# Reshaping a nanobody against a helix-turn-helix regulator

The target was a bacterial helix-turn-helix transcriptional regulator. Its site was an arginine-rich surface of helices and the loops beside them.

Target sequence: MESYLDIERLASLVRKKRGSRGLRETATDIGNVSPSTLSRVESGKMPDMETFVALCNWLQVPPAELFRTSKEEQLDTPEAIAIQLRADKNLDPAIANALASLVKAAYRDLSQNDGELKQDP

Starting nanobody: QVKLQESGGGLVQPGGSLRLSCASSVPLSSLADVGWYRQAPGKQRELVAGIDIRGNTDYADSVKGRFTISRDDAKNTVFLQMNSLTTEDTAVYYCNAILLDPETDEEYWGQGTQVTVSS

Structure prediction before any mutation:
């Protein structure tokens, strides 16, 4: 989870959804997350599994969207990403294959609608 | 280490007002959130209000509309304006702070200031 979880994306999504709401009220709404833990995640600290699940449920984002895929500036083929997922000993092979397939589908959709993601830094 | 110093507590009649202050030994820009908790005799400590580094606030339902939390970065101080006080607001009020980039899940507490609402 650690090296493959896109903590910067998770932090950004959490900050965006919290928006103008207070830190403590938001932590209560998420459930099973303390205000200090929420602050740590917003600052880019890696959550434990229970916190990660709670955040994904609150964000209404599938966990697969938070793994390091096309967002890691690996602007090469989705096959390179799939290889990295399948090589991760911390992932169950069935889960790794499902994630690889999801990445391939998303990458094709993004390539066809690529106006938003073609911005060079 | 963050040091928090509360002030502004005291005895007030029902319907009265008090303004609590929490002075921080570090810039408020170093804190992700500063909050006020209270603990009445025989009760659990409960959250009253919080304000984060972006100025977003939250309040317990029991104090909404009566209490206002605010921050003054130049004074390194967070305030709790308490209006329309009732005897149910009698408690020790504690300031609590969370670092912006905590290494661990820890919080800093002040020593507390007594608020007593009595006729």
């Amino acid at each position: 989870m650690e090296s493959y979880l896109d903590i910067e994306r998770l932090a950004s999504l959490v900050r965006k959804k919290r928006g103008s709401r207070g830190l403590r009220e938001t932590a209560t709404d998420i459930g099973n997350v303390s205000p200090s833990t929420l602050s740590r995640v917003e600052s880019g600290k890696m959550p434990d599994m229970e916190t990660f699940v709670a955040l994904c449920n609150w964000l209404q984002v599938p966990p697969a969207e938070l793994f390091r895929t096309s967002k890691e500036e690996q602007l090469d083929t989705p096959e390179a990403i799939a290889i990295q997922l399948r090589a991760d000993k911390n992932l169950d092979p069935a889960i790794a294959n499902a994630l690889a397939s999801l990445v391939k589908a998303a990458y094709r959709d993004l390539s066809q609608n690529d106006g938003e993601l073609k911005q060079d830094p | 280490q963050v040091k928090l110093q509360e002030s502004g507590g005291g005895l007030v009649q029902p319907g009265g007002s008090l303004r609590l202050s929490c002075a921080s030994s570090v810039p408020l820009s170093s804190l992700a959130d500063v909050g006020w908790y209270r603990q009445a005799p025989g009760k659990q400590r409960e959250l009253v209000a919080g304000i984060d580094i972006r100025g977003n606030t939250d309040y317990a339902d029991s104090v909404k509309g009566r209490f206002t939390i605010s921050r003054d970065d130049a004074k390194n101080t967070v305030f709790l304006q308490m209006n329309s006080l009732t005897t149910e607001d009698t408690a020790v009020y504690y300031c609590n702070a969370i670092l912006l980039d905590p290494e661990t899940d820890e919080e800093y507490w002040g020593q507390g200031t007594q608020v007593t609402v009595s006729s």

Numbering runs sequentially along each chain and follows no antibody scheme. All structures and binding outcomes here were computed, not measured.

At the start, target Arg24 lay among binder Asp33, Tyr37, Leu47, Asn96 and Ile98. CDR2 met the target between Arg18 and Glu25, while CDR3 reached target Pro35, Ser36 and Arg40. Each step modified the best design so far, called the parent.

## Step 1: Ile98Leu

Ile98Leu in CDR3 produced predicted binding equivalent to the parent's. Leucine kept isoleucine's packing against target Arg24 and Pro35 but lost Ser36, while binder Asp105 gained a salt bridge to target Arg40. Either aliphatic shape seemed to serve, and isoleucine stayed.

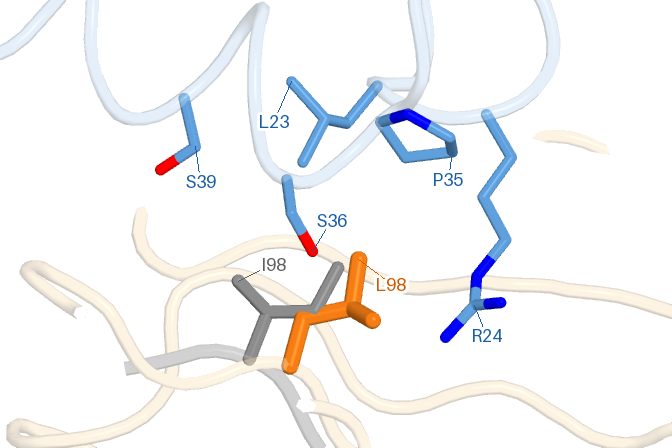
Ile98Leu, with the old side chain gray, the new one orange, and target residues including Arg24, Pro35 and Ser36 blue. Only one of the repeated predictions is pictured each time, with dashes for its possible hydrogen bonds; the text counts only contacts that most of the models share.

## Step 2: Arg54Asp/Thr104Ser

The Arg54Asp/Thr104Ser variant looked, in the model, like neither a better nor a worse binder than the parent. In CDR2, aspartate removed a positive charge near target Arg18 but found no lasting partner. In CDR3, serine grazed target Ser36 and Arg40 as threonine had. Neither was kept.

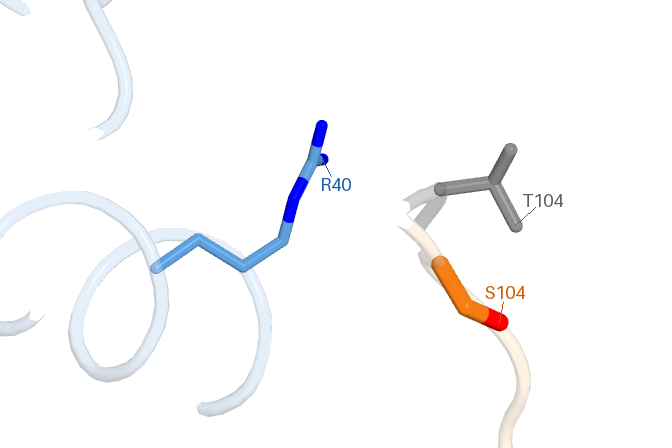
Thr104Ser beside target Arg40.

## Step 3: Arg54Ser

In simulations of the complex, the Arg54Ser variant was predicted to bind as favorably as the parent. Serine also removed the like charge near target Arg18 without forming a stable contact, suggesting that the repulsion cost little. Arginine remained.

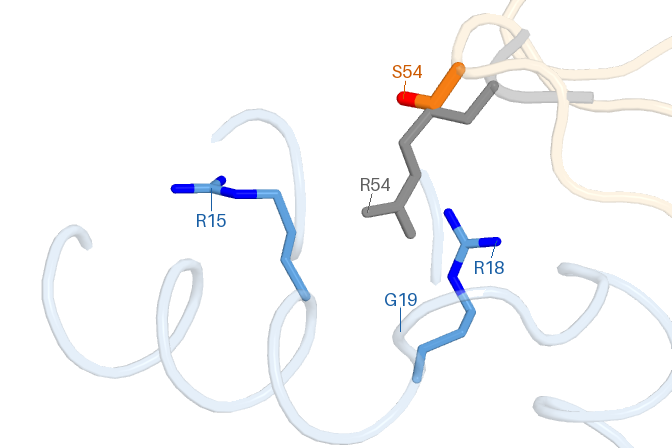
Arg54Ser with target Arg15, Arg18 and Gly19.

## Step 4: Thr104Tyr

With Thr104Tyr, predicted binding stayed put. Threonine had only brushed target Ser36 and Arg40, and the larger ring settled on nothing, as might happen at the edge of an interface. The parent stood.

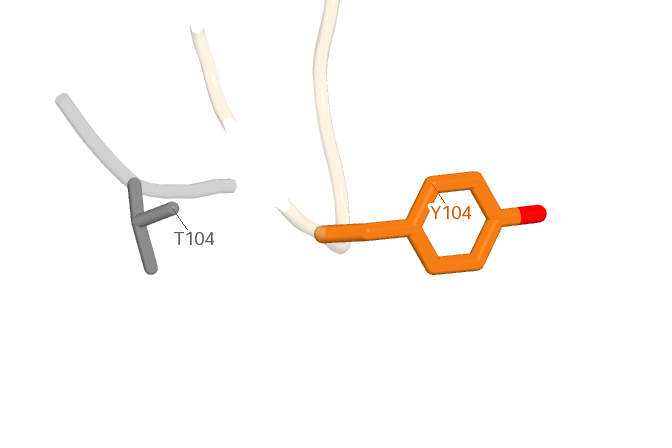
Thr104Tyr, with the old binder laid onto the new pose and no target residue near enough to draw.

## Step 5: Gly35Phe

Set against the parent, the Gly35Phe variant showed inferior predicted binding and was dropped. This CDR1 glycine had lightly touched target Arg24, and the variant could not be placed reliably. A phenyl ring probably crowded the space that the arginine occupied.

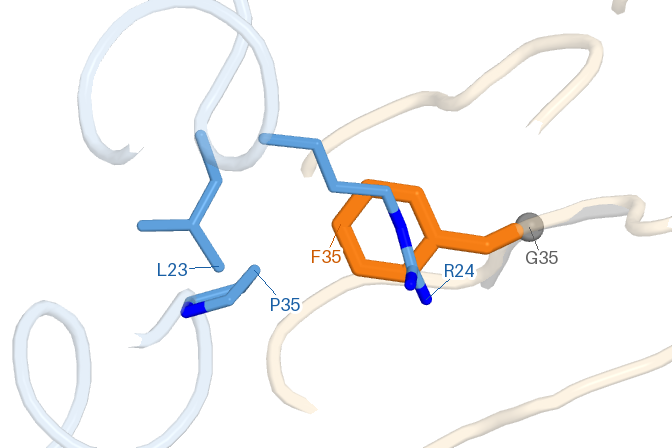
Gly35Phe laid onto the parent's pose, with target Leu23, Arg24 and Pro35.

## Step 6: Ala32Thr

Ala32Thr in CDR1 produced looser predicted binding than the parent's. Alanine had just reached target Ser39, whereas threonine left the binding geometry uncertain, perhaps because a branched side chain did not fit. Alanine was retained.

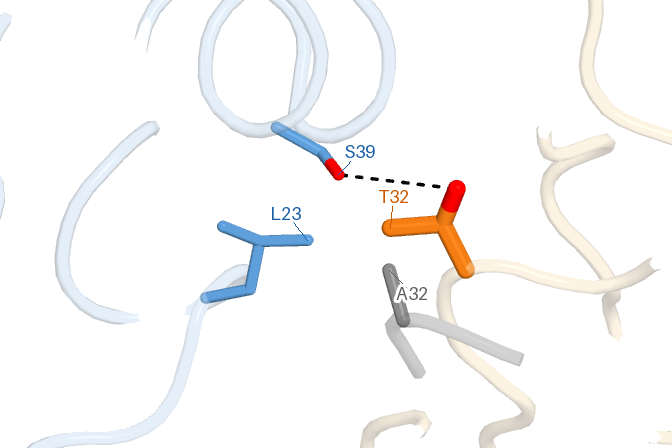
Ala32Thr near target Leu23 and Ser39.

## Step 7: Tyr59Glu

The Tyr59Glu variant looked like a better binder in the model and became the parent. The CDR2 tyrosine had made no persistent contact, and glutamate only skimmed target Glu25, itself an acid. These contacts did not explain the gain.

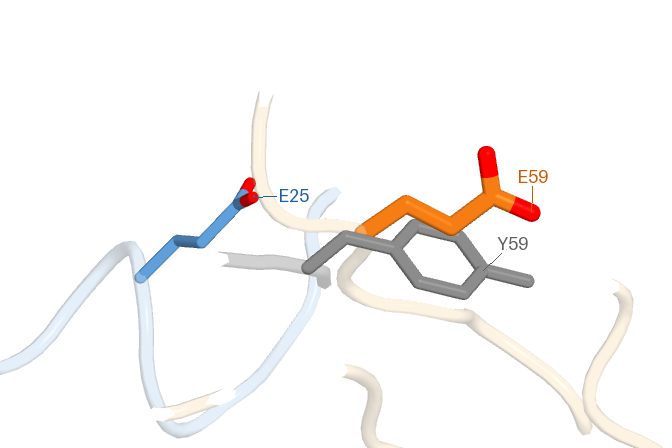
Tyr59Glu beside target Glu25.

## Step 8: Asp105Glu

In simulations, the Asp105Glu variant was predicted to bind more favorably than the parent, and it was carried forward. Aspartate had rested on target Ser36 and hydrogen-bonded to Thr37, yet the longer glutamate held no regular contact.

Elsewhere, binder Asp52 gained packing on target Leu23, and binder Arg54 met target Arg15 and formed a salt bridge with Glu42. Binder Asp33 lost its packing on target Leu23, and binder Pro102 its backbone bond to target Arg40. The benefit may have come from the interface resettling toward CDR2.

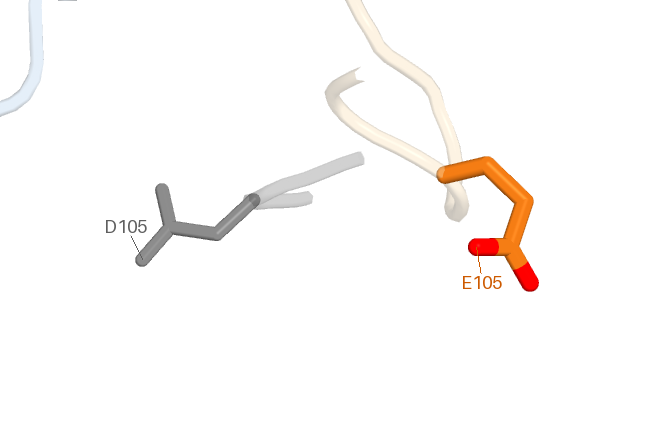
Asp105Glu, with the old binder superposed on the new pose and no target residue close enough to show.

## Step 9: Thr57Ile/Ile98Phe

With Thr57Ile/Ile98Phe, predicted binding went up, and both replacements were kept. Binder position 57 traded a backbone hydrogen bond with target Gly22 for a glancing contact. Phenylalanine lay against target Arg24 and Pro35, both good partners for an aromatic ring, but gave up Ser36.

Binder Glu106 now packed against that serine and hydrogen-bonded to target Ser34, while binder Arg54 left target Arg15. Neither replacement was tried alone, so the credit could not be divided.

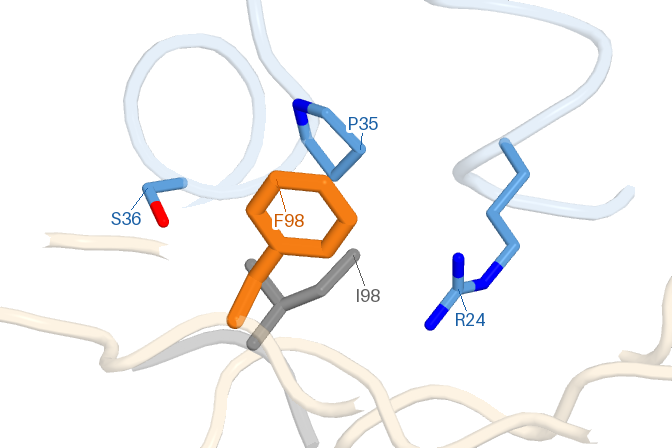
Ile98Phe with target Arg24, Pro35 and Ser36.

## Step 10: Asp101Trp/Glu106Thr

Set against the parent, Asp101Trp/Glu106Thr was far inferior in computed binding and was discarded. Tryptophan leaned on target Arg40 and Lys45 but sacrificed aspartate's salt bridge to that lysine. Threonine lost glutamate's hold on target Ser34 and Ser36. Removing either CDR3 acid from this basic, polar patch could have been costly.

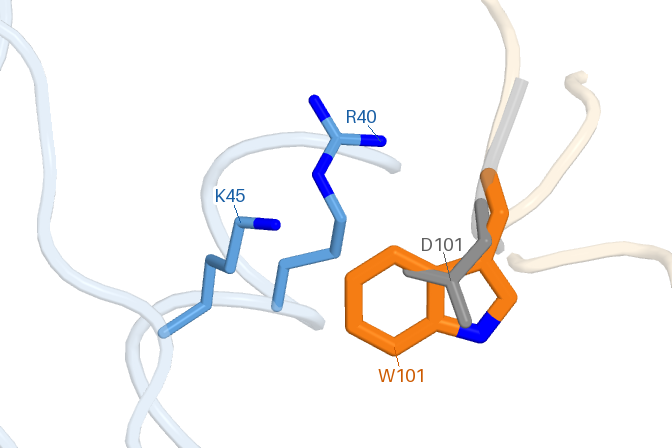
Asp101Trp with target Arg40 and Lys45.

## Step 11: Glu106Leu

Glu106Leu produced far looser predicted binding than the parent's and was rejected. Leucine, whose side chain cannot hydrogen-bond, lost target Ser34 and Ser36. Binder Asn56 also lost its bonds to the target backbone, and binder Leu100 left target Ser39. New CDR3 contacts with target Ser36, Thr37 and Arg40 evidently did not compensate.

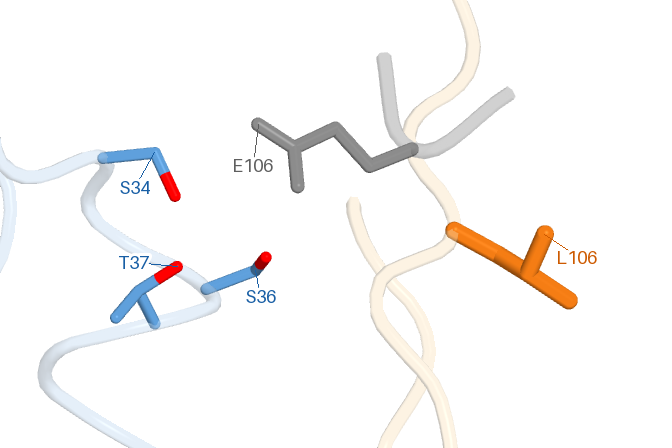
Glu106Leu with target Ser34, Ser36 and Thr37.

## Step 12: Ala32Ile

The modelled Ala32Ile variant looked like a far worse binder than the parent and was set aside. Alanine had been just within reach of target Leu23, Pro35, Ser36 and Ser39, and isoleucine gave no dependable complex. As with threonine, the likely problem was a branched side chain in a confined space.

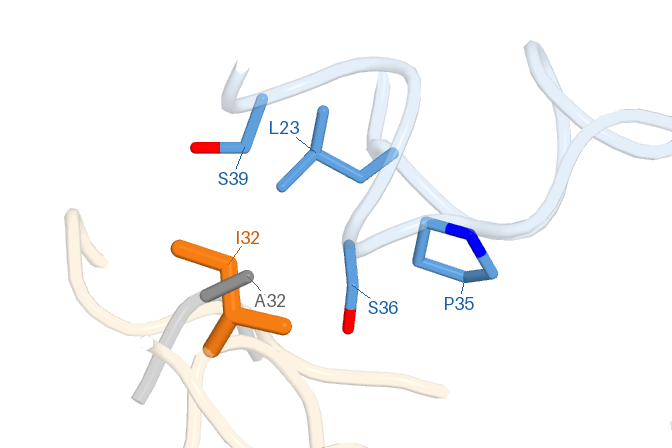
Ala32Ile among target Leu23, Pro35, Ser36 and Ser39.

## Step 13: Asn56Glu/Leu99Thr/Thr104Asp

In simulations, Asn56Glu/Leu99Thr/Thr104Asp was predicted to bind more favorably than the parent and took its place. Binder Glu56 still lay against target Ser20 but lost asparagine's bonds to the backbone of target Gly19 and Arg21, along with packing on the latter. Binder Thr99 preserved a backbone bond to target Ser36, and position 104 remained without a firm contact.

Binder Glu106 gained a salt bridge to target Arg40, binder Pro102 packed against the same arginine, and binder Asp33 regained target Leu23. Binder Tyr37 lost its hydrogen bond to target Arg24, and binder Asp101 its bridge to target Lys45. Added negative charge may have suited this basic site, but no replacement was isolated.

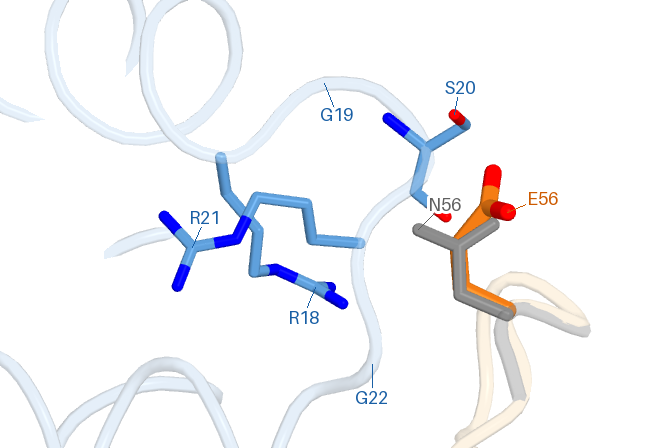
Asn56Glu beside the target stretch from Arg18 to Gly22.

## Step 14: Gly35Ala/Asp58Tyr/Glu106Trp

With Gly35Ala/Asp58Tyr/Glu106Trp, predicted binding went down sharply, and the parent stood. No trustworthy pose emerged. In the parent, binder Asp58 had hydrogen-bonded to the target backbone from Leu23 to Glu25, a role well suited to a short carboxylate. The variant also removed the Glu106 side chain and added bulk near target Arg24, so any of the three could have contributed.

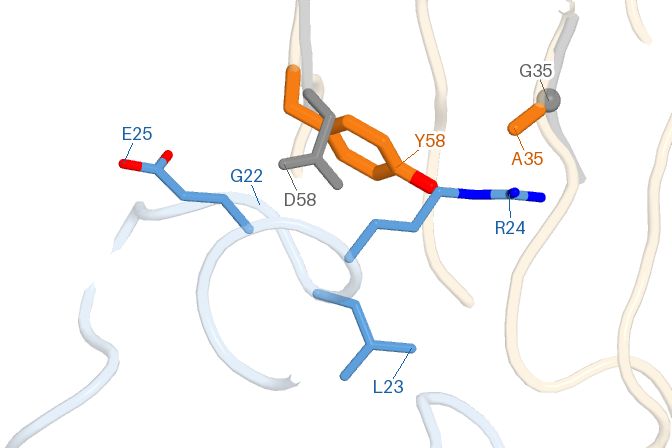
Asp58Tyr and Gly35Ala laid onto the parent's pose, with target Gly22, Leu23, Arg24 and Glu25.

## Step 15: Ala32Ile/Leu100His

Set against the parent, Ala32Ile/Leu100His showed far inferior predicted binding and was dropped. Binder Leu100 had rested against target Ser39 and Arg40, but the variant's placement was too uncertain to read. Ala32Ile alone had already been very damaging, so histidine's effect remained unknown.

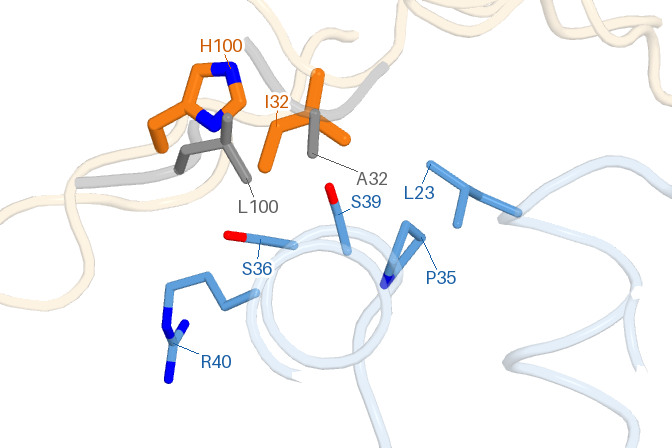
Ala32Ile and Leu100His with target Leu23, Pro35, Ser36, Ser39 and Arg40.

## Step 16: Glu106Met

Glu106Met produced looser predicted binding than the parent's and was not kept. Methionine lost the hydrogen bond to target Ser34, the packing on Ser36 and the salt bridge to Arg40. Binder Glu105 picked up target Ser34, Ser36 and Thr37, which may have softened the loss.

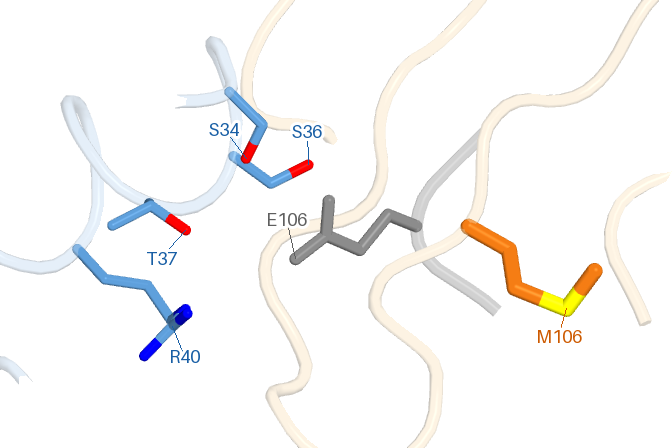
Glu106Met with target Ser34, Ser36, Thr37 and Arg40.

## The final design and what the target favors

The best design came from step 13 and carried Asn56Glu/Thr57Ile/Tyr59Glu/Ile98Phe/Leu99Thr/Thr104Asp/Asp105Glu. Its predicted binding was far better than the starting nanobody's, and its interface was modelled with confidence.

Final sequence: QVKLQESGGGLVQPGGSLRLSCASSVPLSSLADVGWYRQAPGKQRELVAGIDIRGEIDEADSVKGRFTISRDDAKNTVFLQMNSLTTEDTAVYYCNAFTLDPEDEEEYWGQGTQVTVSS

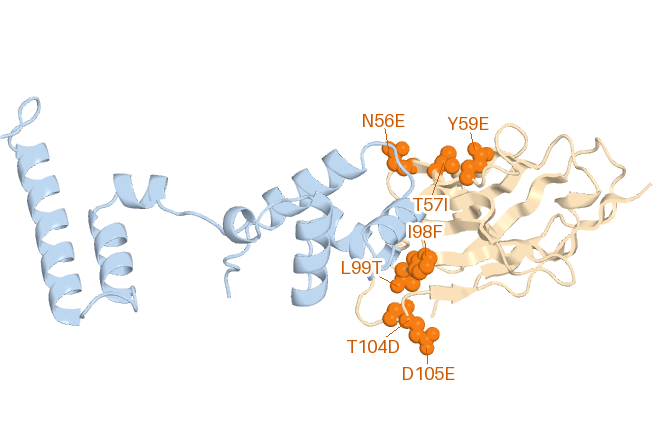
The whole final complex, with the target pale blue, the binder pale orange, and side chains that differ from the start as orange spheres.

The predictions favored a binder that surrounded target Arg24, with Asp33 supplying a salt bridge, Asn96 hydrogen bonds, and Leu47 and Phe98 hydrophobic packing. Acids flanked this center: binder Asp52 paired with target Arg18, and binder Asp58 held the target backbone. In CDR3, the Thr99 backbone bonded to target Ser36, while binder Leu100 and Pro102 covered target Arg40. The best-tested acid was binder Glu106, which engaged target Ser34, Ser36 and Arg40.

The predictions also favored glutamate at binder positions 59 and 105, despite little direct contact, and tolerated several side chains at 54 and 104 when those were tried. They argued against branched residues in place of binder Ala32, a large ring in place of Gly35, and uncharged replacements for Glu106.